The chemical problem on this target, a NUMOD4 domain-containing protein from Chryseobacterium, is a surface that mixes acidic, basic and hydrophobic side chains. A binder must cover nonpolar groups without burying charges that have no partner. Ours is a 125-residue nanobody whose loops, CDR1, CDR2 and CDR3, are open to mutation. All structures and outcomes here are computed, and none has been measured.

Target sequence: MNLPPDIKDQYVRDVLCNTSLQDLPEEEWKLVENFENYAISNYGRLKSLERWTFLPNKTKGKKEPELIMKLILVTQFNQYLQRNFYQIHCSLSSEGKKYRKSIARLVYYHFVEKFDFDDRNILISCNDDNTFHVHYTNLEKITSSEKRLKTFRLNRARNRDFIYKQPVSQYTVEGNWVADFESMYDA

Starting nanobody: EVQLVESGGGLVQPGGSLRLSCAASGVTGRIISGGWFRQAPGKGREFVATHYSSGSSGRTNYADSVKGRFTISRDNAGNSVYLQMNSLRAEDTAVYYCLFMLESSGGSFKVKSYWGQGTQVTVSS

Modelled complex:
């Protein structure tokens, strides 16, 4: 629904854009840690749970229904490959504040293995290098150093000297850029 | 069948204290949160306090009008939630309702809300 019309991936249509409350085959849900109003599925769908909310200027609560949340497509253009790279994010609310979270990180954390969620040196990579495929069986945990090494091996014919000279002190920001680039390369 | 029973209401003088209890029975899933709402005569039902038990390490929220005077707590073993009300004021007079948010058992994760029948709190000089 917030998709560019040229996105034709079947997982995007059947899963990520599927707002039906009916479970997908073998779909499991877990409460998002520290966000008690949300559940994440092993497919990467996000559910807003039934709850009561309060408007600041009213004394009367409002019942919010259960619904499947729309996800956020993050697009980054890579000038060297002349390609768009994609990540799937969500917006979670807690105590009146909004938090942007990676769906792949949420799925991995809840269905594969807990990790320090705030450690930006930890990246979640898709095994098939397709960043739309956020199903828990298609995710692996890697470090920024491991991602840079994979990128160097994949890009040595194109940009070997450039990769060697990139600043290491910017792991989290460049790591995300490198992860997006590598994840999209073999799709 | 999930049933919620409030207790501990009554008549109290300004500056007094009361402790409300809400016991849940027939619970087949995990209790995600417990909370309290109140309704004064001629007014809508308003939020008082909530306690989130899952993943939030006992995260609590209070209405501004009760912060520092009321304390919500929970007994996980008894499926009960409590509201300690101190320094009561006339404007705290209301019917107090407990609200539980329960995770349903089964393959699909769903949360349902359940209300108690209410307990009267009257603060009168």
């Amino acid at each position: 629904m917030n998709l560019p019309p040229d996105i034709k991936d079947q997982y995007v249509r059947d899963v990520l854009c599927n707002t039906s409350l009916q479970d997908l085959p073998e779909e499991e849900w877990k409460l998002v840690e520290n966000f008690e109003n949300y559940a994440i599925s092993n497919y990467g769908r996000l559910k807003s749970l039934e709850r009561w909310t309060f408007l600041p200027n009213k004394t009367k609560g409002k019942k919010e229904p259960e619904l499947i949340m729309k996800l956020i497509l993050v697009t980054q253009f890579n000038q060297y490959l002349q390609r768009n790279f994609y990540q799937i994010h969500c917006s979670l609310s807690s105590e009146g504040k909004k938090y942007r979270k990676s769906i792949a990180r949420l799925v991995y954390y809840h269905f594969v293995e807990k990790f320090d969620f705030d450690d930006r040196n930890i990246l979640i990579s898709c095994n098939d290098d397709n960043t739309f495929h956020v199903h828990y069986t298609n995710l692996e945990k890697i470090t920024s150093s491991e991602k840079r090494l994979k990128t160097f091996r994949l890009n040595r014919a194109r940009n070997r000297d450039f990769i060697y000279k990139q600043p290491v002190s910017q792991y989290t920001v460049e790591g995300n850029w490198v992860a997006d680039f590598e994840s999209m390369y073999d799709a | 069948e999930v049933q919620l029973v409030e207790s501990g209401g009554g008549l109290v003088q300004p500056g007094g204290s009361l402790r409300l209890s809400c016991a849940a029975s027939g619970v087949t899933g995990r209790i995600i949160s417990g909370g309290w709402f109140r309704q004064a005569p001629g007014k809508g039902r308003e939020f008082v306090a909530t306690h989130y038990s899952s993943g939030s390490s006992g995260r609590t929220n209070y209405a501004d009008s009760v912060k520092g005077r009321f304390t919500i707590s929970r007994d996980n073993a008894g499926n009960s939630v409590y509201l300690q009300m101190n320094s009561l004021r006339a404007e705290d007079t209301a019917v107090y309702y407990c609200l539980f948010m329960l995770e349903s058992s089964g393959g699909s994760f769903k949360v349902k809300s359940y209300w108690g029948q209410g307990t009267q709190v009257t603060v009168s000089s």

Numbering runs sequentially along each chain. Each design is made from, and compared with, the best so far, called the incumbent. The starting nanobody holds that role first, although it cannot be placed reliably on the target.

## Design 1

G29S and I31K alter CDR1, and S113Q alters CDR3. None of the old residues has a known partner. Do these mutations hurt predicted binding?

Prediction: Yes, they hurt it. The added polarity yields no dependable pose, so contacts cannot explain the loss.

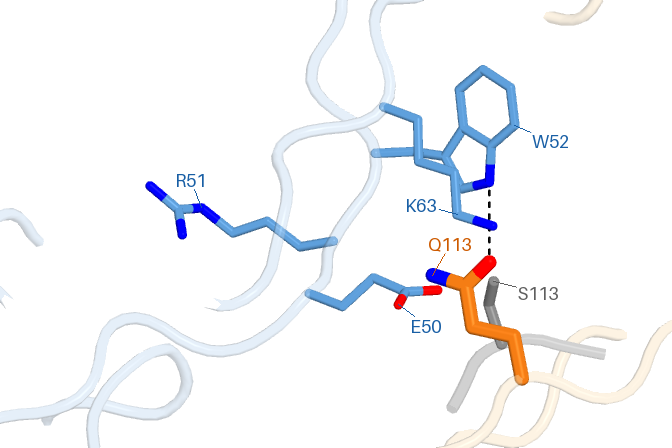
S113Q is shown near target Glu50, Trp52 and Lys63, with the old side chain gray, the new one orange and target residues blue. In every panel, a dashed line is a polar contact in that particular model; the text follows the consensus of the predictions, so the two can differ.

## Design 2

Y52M in CDR2, with L99R and F109V in CDR3, replaces two aromatic rings and a leucine, all without established contacts. Is this a worse predicted binder than the incumbent?

Prediction: Yes, it binds worse. Its placement is also uncertain, leaving the cause open.

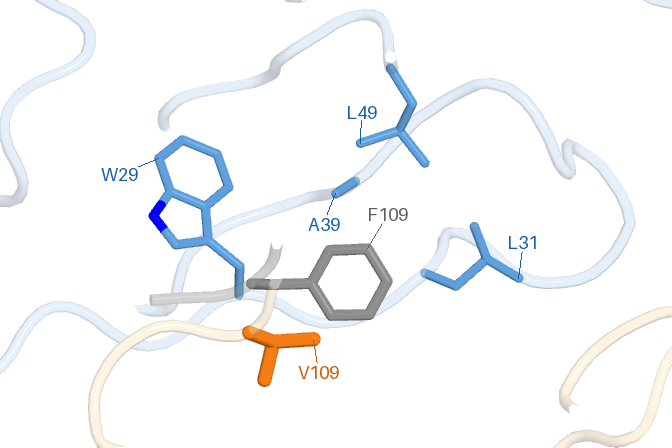
F109V is shown with target Trp29, Leu31 and Leu49.

## Design 3

L99I, S108D and V111I reshape two aliphatic side chains and add an acid in CDR3, whose partners are unknown. Is the variant predicted to strengthen or weaken binding?

Prediction: It is predicted to weaken it. No trustworthy interface emerges to say why.

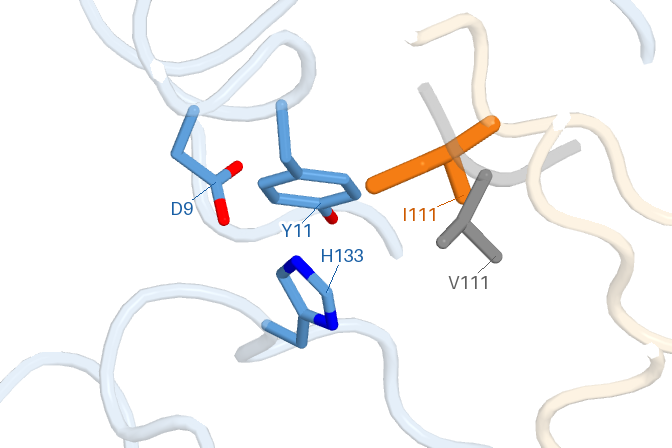
V111I is shown near target Asp9, Tyr11 and His133, with the old binder laid onto the new pose.

## Design 4

G55S gives CDR2 a hydroxyl, while F109G and S113G strip side chains from CDR3. The old contacts are undefined. We need predicted binding at least as good as the incumbent's. Does this clear the bar?

Prediction: No, it falls short. Glycines can loosen a loop, but without a settled pose that is conjecture.

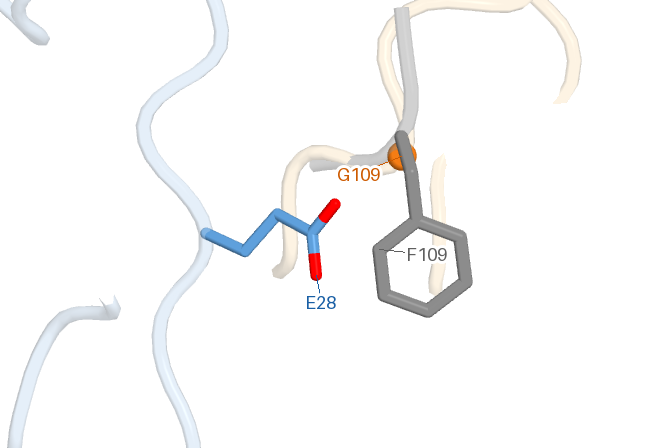
F109G is shown near target Glu28, with the old binder laid onto the new pose.

## Design 5

Y52R and S56A in CDR2 accompany S108T in CDR3, again at positions with no assigned partners. Does this hurt predicted binding?

Prediction: Yes, it does. The extra positive charge brings no reliable docking, and the loss has no structural explanation.

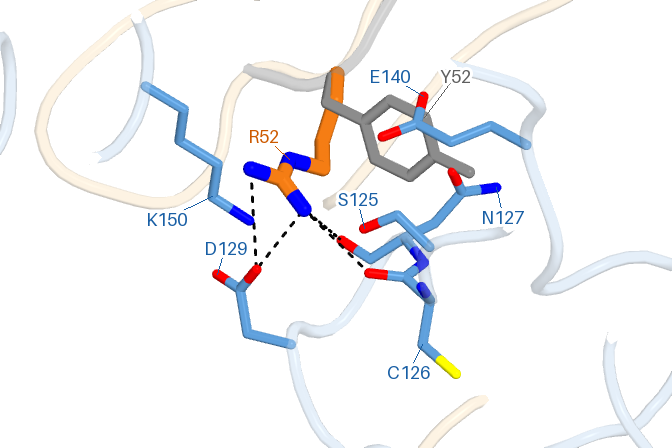
Y52R is shown near target Asp129, Glu140 and Lys150, with the old binder laid onto the new pose.

## Design 6

Y52N in CDR2, with S108H and F109Q in CDR3, trades two aromatics for amides and a serine for histidine. What they touched is unknown. Is the modelled binding worse than the incumbent's?

Prediction: Yes, it is worse, and the pose stays unresolved. Every design so far that removes binder Phe109 loses ground, though never with that mutation alone.

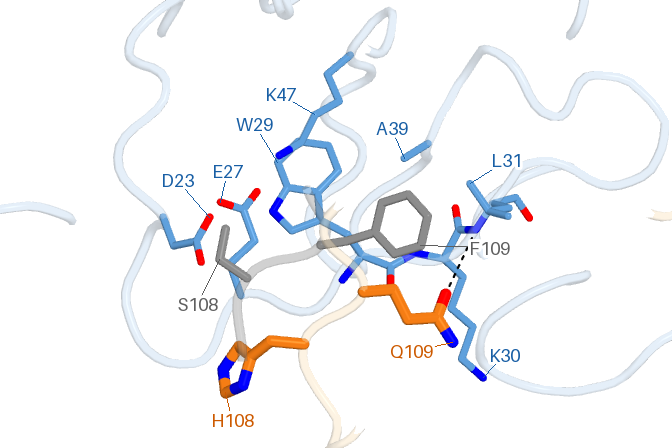
F109Q and S108H are shown with target Asp23, Trp29, Leu31 and Lys47.

## Design 7

G55L and S56D in CDR2, with S113D in CDR3, put a leucine and two acids in place of small residues of uncertain role. Should predicted binding strengthen or weaken?

Prediction: Neither; it stays about the same. There is still no credible interface, and the starting nanobody remains the incumbent.

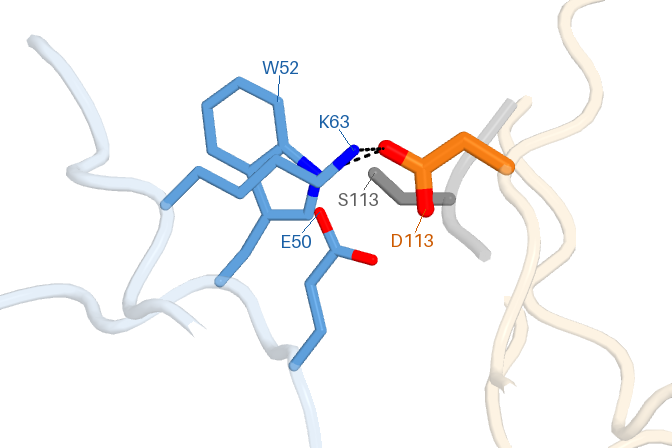
S113D is shown with target Glu50, Trp52 and Lys63.

## Design 8

I32R in CDR1, with G107R and K110R in CDR3, installs arginine at three positions lacking defined contacts. Does the variant at least match the incumbent's predicted binding?

Prediction: Yes, and it far surpasses it, with a well-defined pose. Binder Arg32 hydrogen-bonds to the backbone of target Glu36, and binder Arg107 grazes target Glu28 and Trp29. Binder Arg110 forms salt bridges with target Asp23 and Glu66, despite the target's positive Lys47 nearby.

Arginine's long reach and broad, hydrogen-donating tip plausibly suit this acid-rich surface, though no single mutation can take the credit. All three carry forward in the new incumbent.

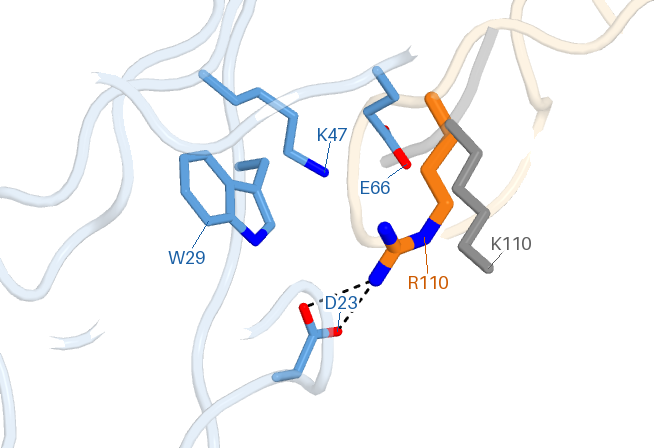
K110R is shown with target Asp23, Trp29, Lys47 and Glu66.

## Design 9

R107H, S108T and S113I all lie in CDR3. Binder Arg107 brushes target Glu28 and Trp29, binder Ser108 hydrogen-bonds to the Trp29 backbone, and binder Ser113 bonds to target Glu50 through both backbone and side chain. Do the mutations hurt predicted binding?

Prediction: Yes, badly, and the pose is no longer reliable. Histidine is shorter than arginine and mostly neutral, while isoleucine's side chain cannot hydrogen-bond. Either could contribute.

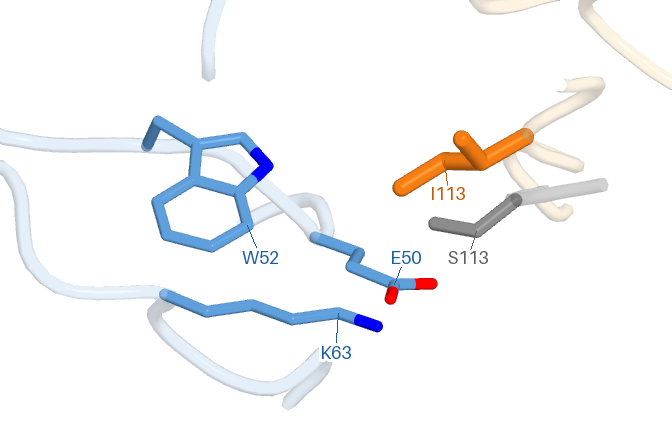
S113I is shown with target Glu50, Trp52 and Lys63.

## Design 10

S53D changes a CDR2 serine with no steady partner. R110A truncates the CDR3 arginine paired with target Asp23 and Glu66. Is this a worse predicted binder than the incumbent?

Prediction: Yes, far worse, with no dependable placement. Alanine cannot form salt bridges, which is a likely cause, but the new aspartate might also be repelled by the target's acids.

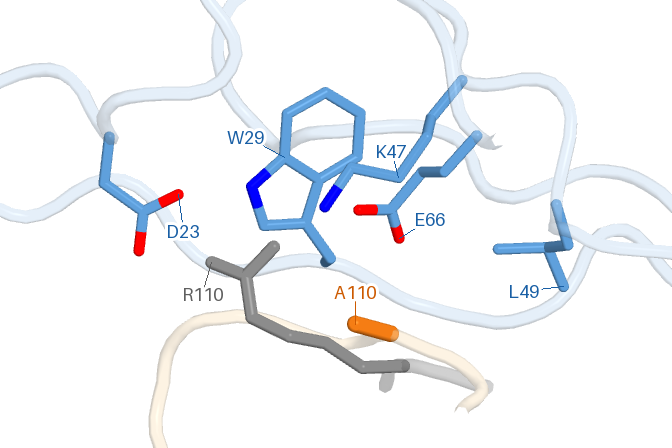
R110A is shown with target Asp23, Lys47 and Glu66.

## Design 11

M101H and V111W introduce rings into CDR3, where binder Met101 rests against target Glu50 and Arg51, and binder Val111 against target Leu49. Is binding predicted to strengthen or weaken?

Prediction: It is predicted to weaken greatly, and the docking becomes uncertain. Rigid rings may not fit where a flexible methionine and a compact valine do.

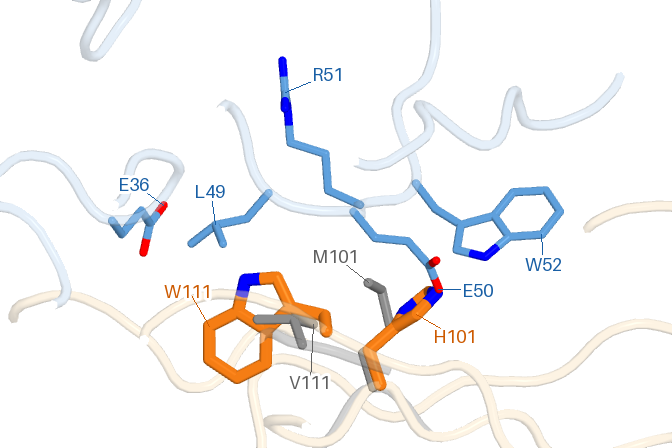
M101H and V111W are shown near target Leu49, Glu50, Arg51 and Trp52, with the variant laid onto the earlier design's pose.

## Design 12

S33Q lengthens a CDR1 residue with no steady contact, while F109L and S113E alter CDR3. Binder Phe109 lies against target Trp29, Lys30, Leu31 and Leu49 and pairs backbones with Trp29. Binder Ser113 hydrogen-bonds to target Glu50. Does the variant meet the incumbent's standard of predicted binding?

Prediction: Yes, and it surpasses it. Binder Gln33 leans on target Trp52 and bonds to its backbone. Binder Leu109 covers the same patch as phenylalanine, its backbone now bonding to target Lys47. Binder Glu113 hydrogen-bonds to target Trp52 and forms a salt bridge with Lys63, perhaps outweighing repulsion from Glu50.

Neighbors shift too: binder Arg107 takes over the backbone pairing with target Trp29, binder Ser108 switches from Trp29 to target Asp23, and binder Arg110 bonds to the target's Leu21 backbone. Longer polar side chains probably reach partners that serine cannot, but the gain belongs to the set, and all three mutations are kept.

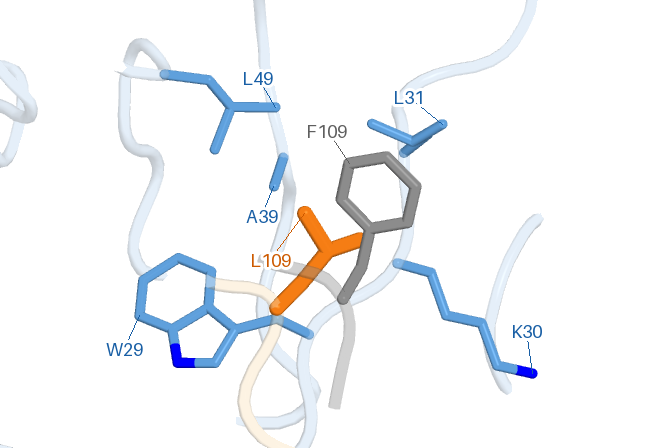
F109L is shown with target Trp29, Lys30, Leu31 and Leu49.

## Design 13

T50W and S54N lie in CDR2. Binder Thr50 touches target Phe54, and binder Ser54 sits against target Glu36 and hydrogen-bonds to it. Do these mutations hurt predicted binding?

Prediction: No, it is essentially unchanged, and the incumbent stays. Binder Trp50 contacts target Trp52 as well as Phe54, but binder Asn54 has no steady partner, and binder Arg110 loses target Asp23. Gains and losses may cancel.

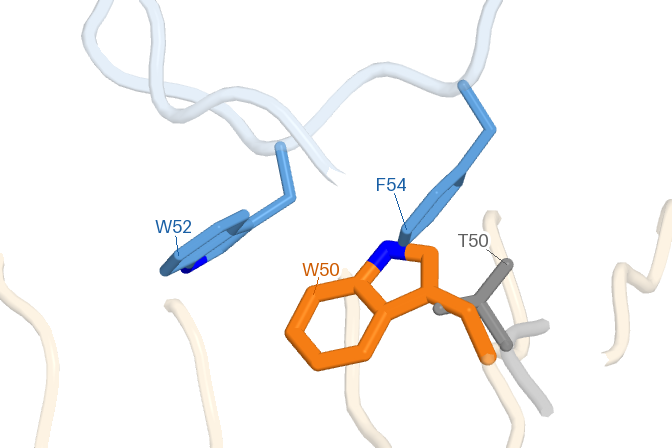
T50W is shown with target Trp52 and Phe54.

## Design 14

G55N changes a CDR2 glycine that skims target Glu36. In CDR3, M101W replaces the methionine now against target Glu50 and Trp52. R107K replaces the arginine that now forms a salt bridge with target Glu26, lies along Glu28 and pairs backbones with Trp29. Is predicted binding worse than the incumbent's?

Prediction: Yes, much worse. Binder Asn55 finds no stable partner, and binder Trp101 keeps only target Trp52. Binder Lys107 retains the backbone pairing but moves its salt bridge to target Glu28. Binder Leu99 and Glu113 both lose target Trp52, suggesting that the bulky ring at 101 disturbs its neighbors. That would fit Design 11, although neither design isolates the position.

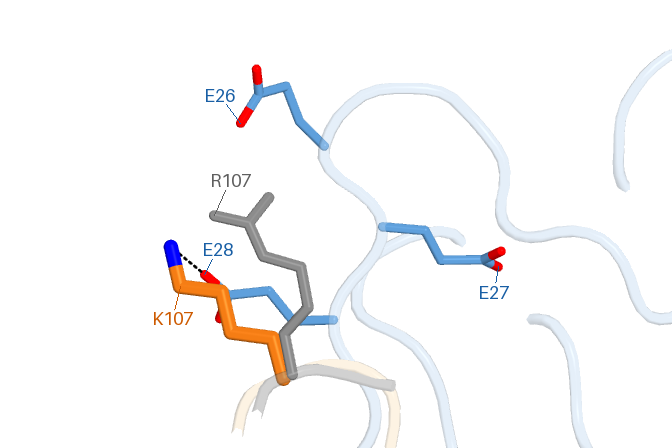
R107K is shown with target Glu26, Glu27 and Glu28.

## Design 15

R32I restores the original CDR1 residue, removing the arginine bonded to the target's Glu36 backbone. L109Y enlarges the CDR3 leucine lying against target Trp29, Lys30, Leu31 and Leu49. Will modelled binding strengthen or weaken?

Prediction: It is predicted to weaken. Binder Ile32 only brushes target Glu36. Binder Tyr109 keeps most of its patch and the backbone bond to target Lys47, but loses Lys30. Since phenylalanine is accommodated here, the missing arginine hydrogen bond is a reasonable suspect, though tyrosine's hydroxyl could also cost something.

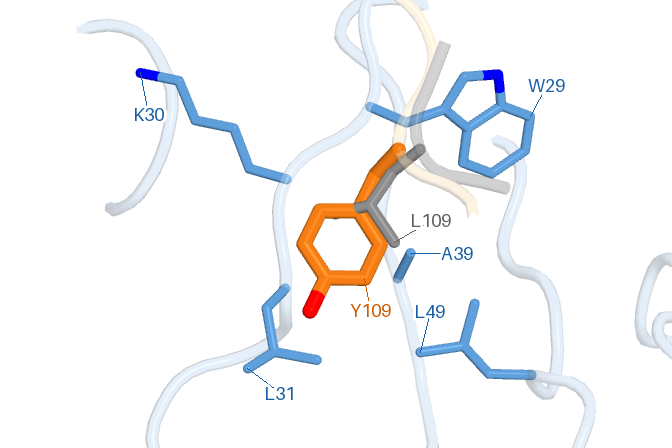
L109Y is shown with target Trp29, Lys30, Leu31 and Leu49.

## Design 16

S54L replaces the CDR2 serine bonded to target Glu36. In CDR3, L99I alters a leucine touching target Trp52, and S108T a serine bonded to target Asp23. Is this expected to bind at least as well as the incumbent?

Prediction: Yes, it matches it, without displacing it. Binder Leu54 touches target Glu36 without a hydrogen bond, while binder Ile99 and Thr108 preserve their predecessors' contacts. The serine bond at 54 looks dispensable, and S108T now seems an unlikely cause of the loss in Design 9.

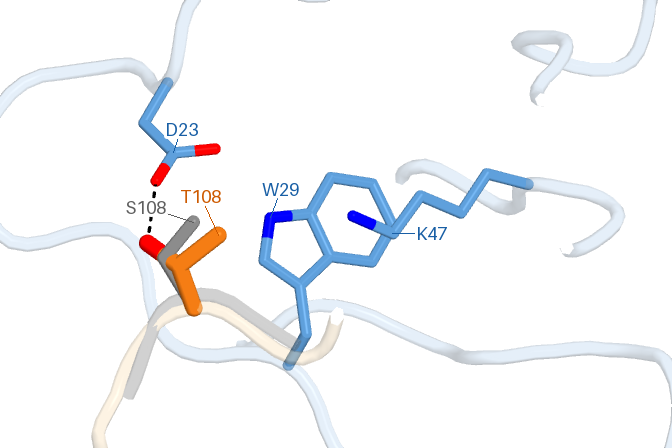
S108T is shown with target Asp23, Trp29 and Lys47.

## Design 17

Q33E and G34A lie in CDR1, and E103L in CDR3. Binder Gln33 rests on target Trp52 and bonds to its backbone, binder Gly34 has no steady contact, and binder Glu103 just reaches target Leu31. Does this hurt predicted binding?

Prediction: No, it is about the same, so the incumbent stands. Binder Glu33 keeps the hydrogen bond but not the packing, and Ala34 remains without a partner. Binder Leu103 settles against target Leu31 and binder Arg30 pairs with target Glu36, while binder Leu109 loses target Leu49. These exchanges may balance.

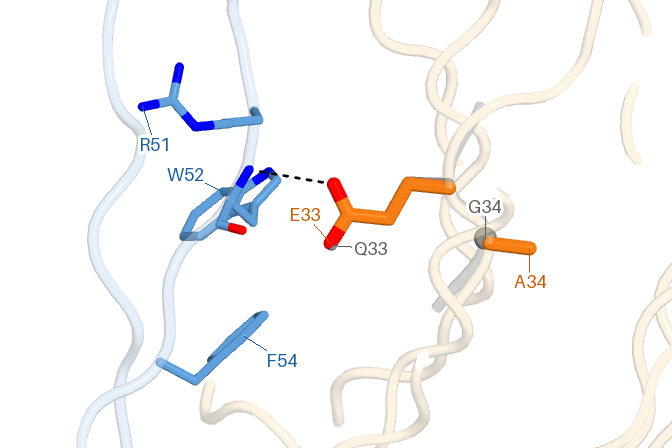
Q33E and G34A are shown with target Arg51, Trp52 and Phe54.

## Design 18

L102I and K112Y change two CDR3 residues that have no steady contact with the target. Is this a worse predicted binder than the incumbent?

Prediction: No, it binds better, and both mutations are kept. Neither new residue gains a steady partner, and binder Arg110 loses its bonds to target Leu21 and Asp23, so contacts do not explain the gain. Isoleucine and tyrosine both favor extended backbones and might steady the loop.

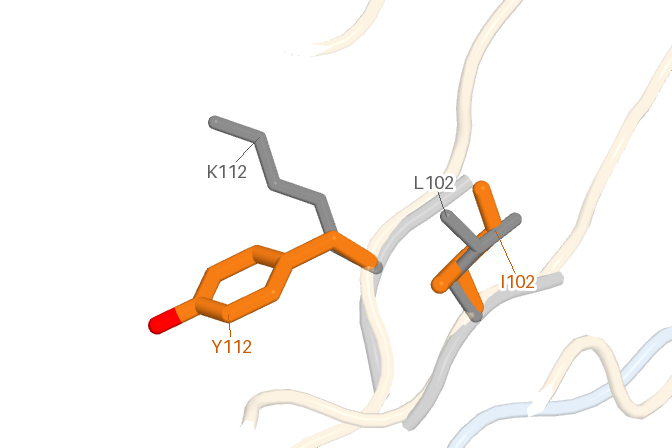
L102I and K112Y are shown, with no target residue close enough to be drawn.

## What the target asks of a binder

Design 18 is the overall best, with a confidently modelled interface and predicted binding far better than the start's. It carries I32R, S33Q, L102I, G107R, F109L, K110R, K112Y and S113E.

Final nanobody: EVQLVESGGGLVQPGGSLRLSCAASGVTGRIRQGGWFRQAPGKGREFVATHYSSGSSGRTNYADSVKGRFTISRDNAGNSVYLQMNSLRAEDTAVYYCLFMIESSGRSLRVYEYWGQGTQVTVSS

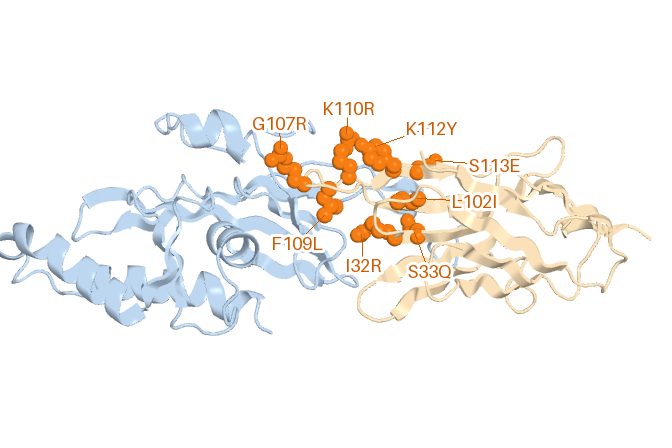
The whole final complex is shown with the target pale blue, the binder pale orange and side chains that differ from the start as orange spheres.

The predictions favor arginines facing the target's acidic loops: binder Arg32 bonding to Asn37 and the Glu36 backbone, Arg107 pairing with Glu26, and Arg110 with Glu66. They also favor nonpolar cover, with binder Leu109 against target Trp29, Leu31 and Leu49, and binder Val111 beside Leu49. Target Trp52 is enclosed by binder Leu99 and Met101 and framework Phe37 and Trp115, while target Phe54 meets binder Phe37, Phe47 and Thr50.

Around that core, the favored polar residues are binder Gln33, reaching the target's Trp52 backbone, Glu113, reaching Trp52 and Lys63, and a small hydroxyl at 108 for target Asp23. Binder Ile102 and Tyr112 are worth retaining despite lacking steady contacts, and binder positions 50 and 54 appear tolerant.

The predictions argue against replacing the three arginines, putting rings at binder positions 101 or 111, or placing isoleucine at 113. Because mutations always come in groups here, each preference remains an inference.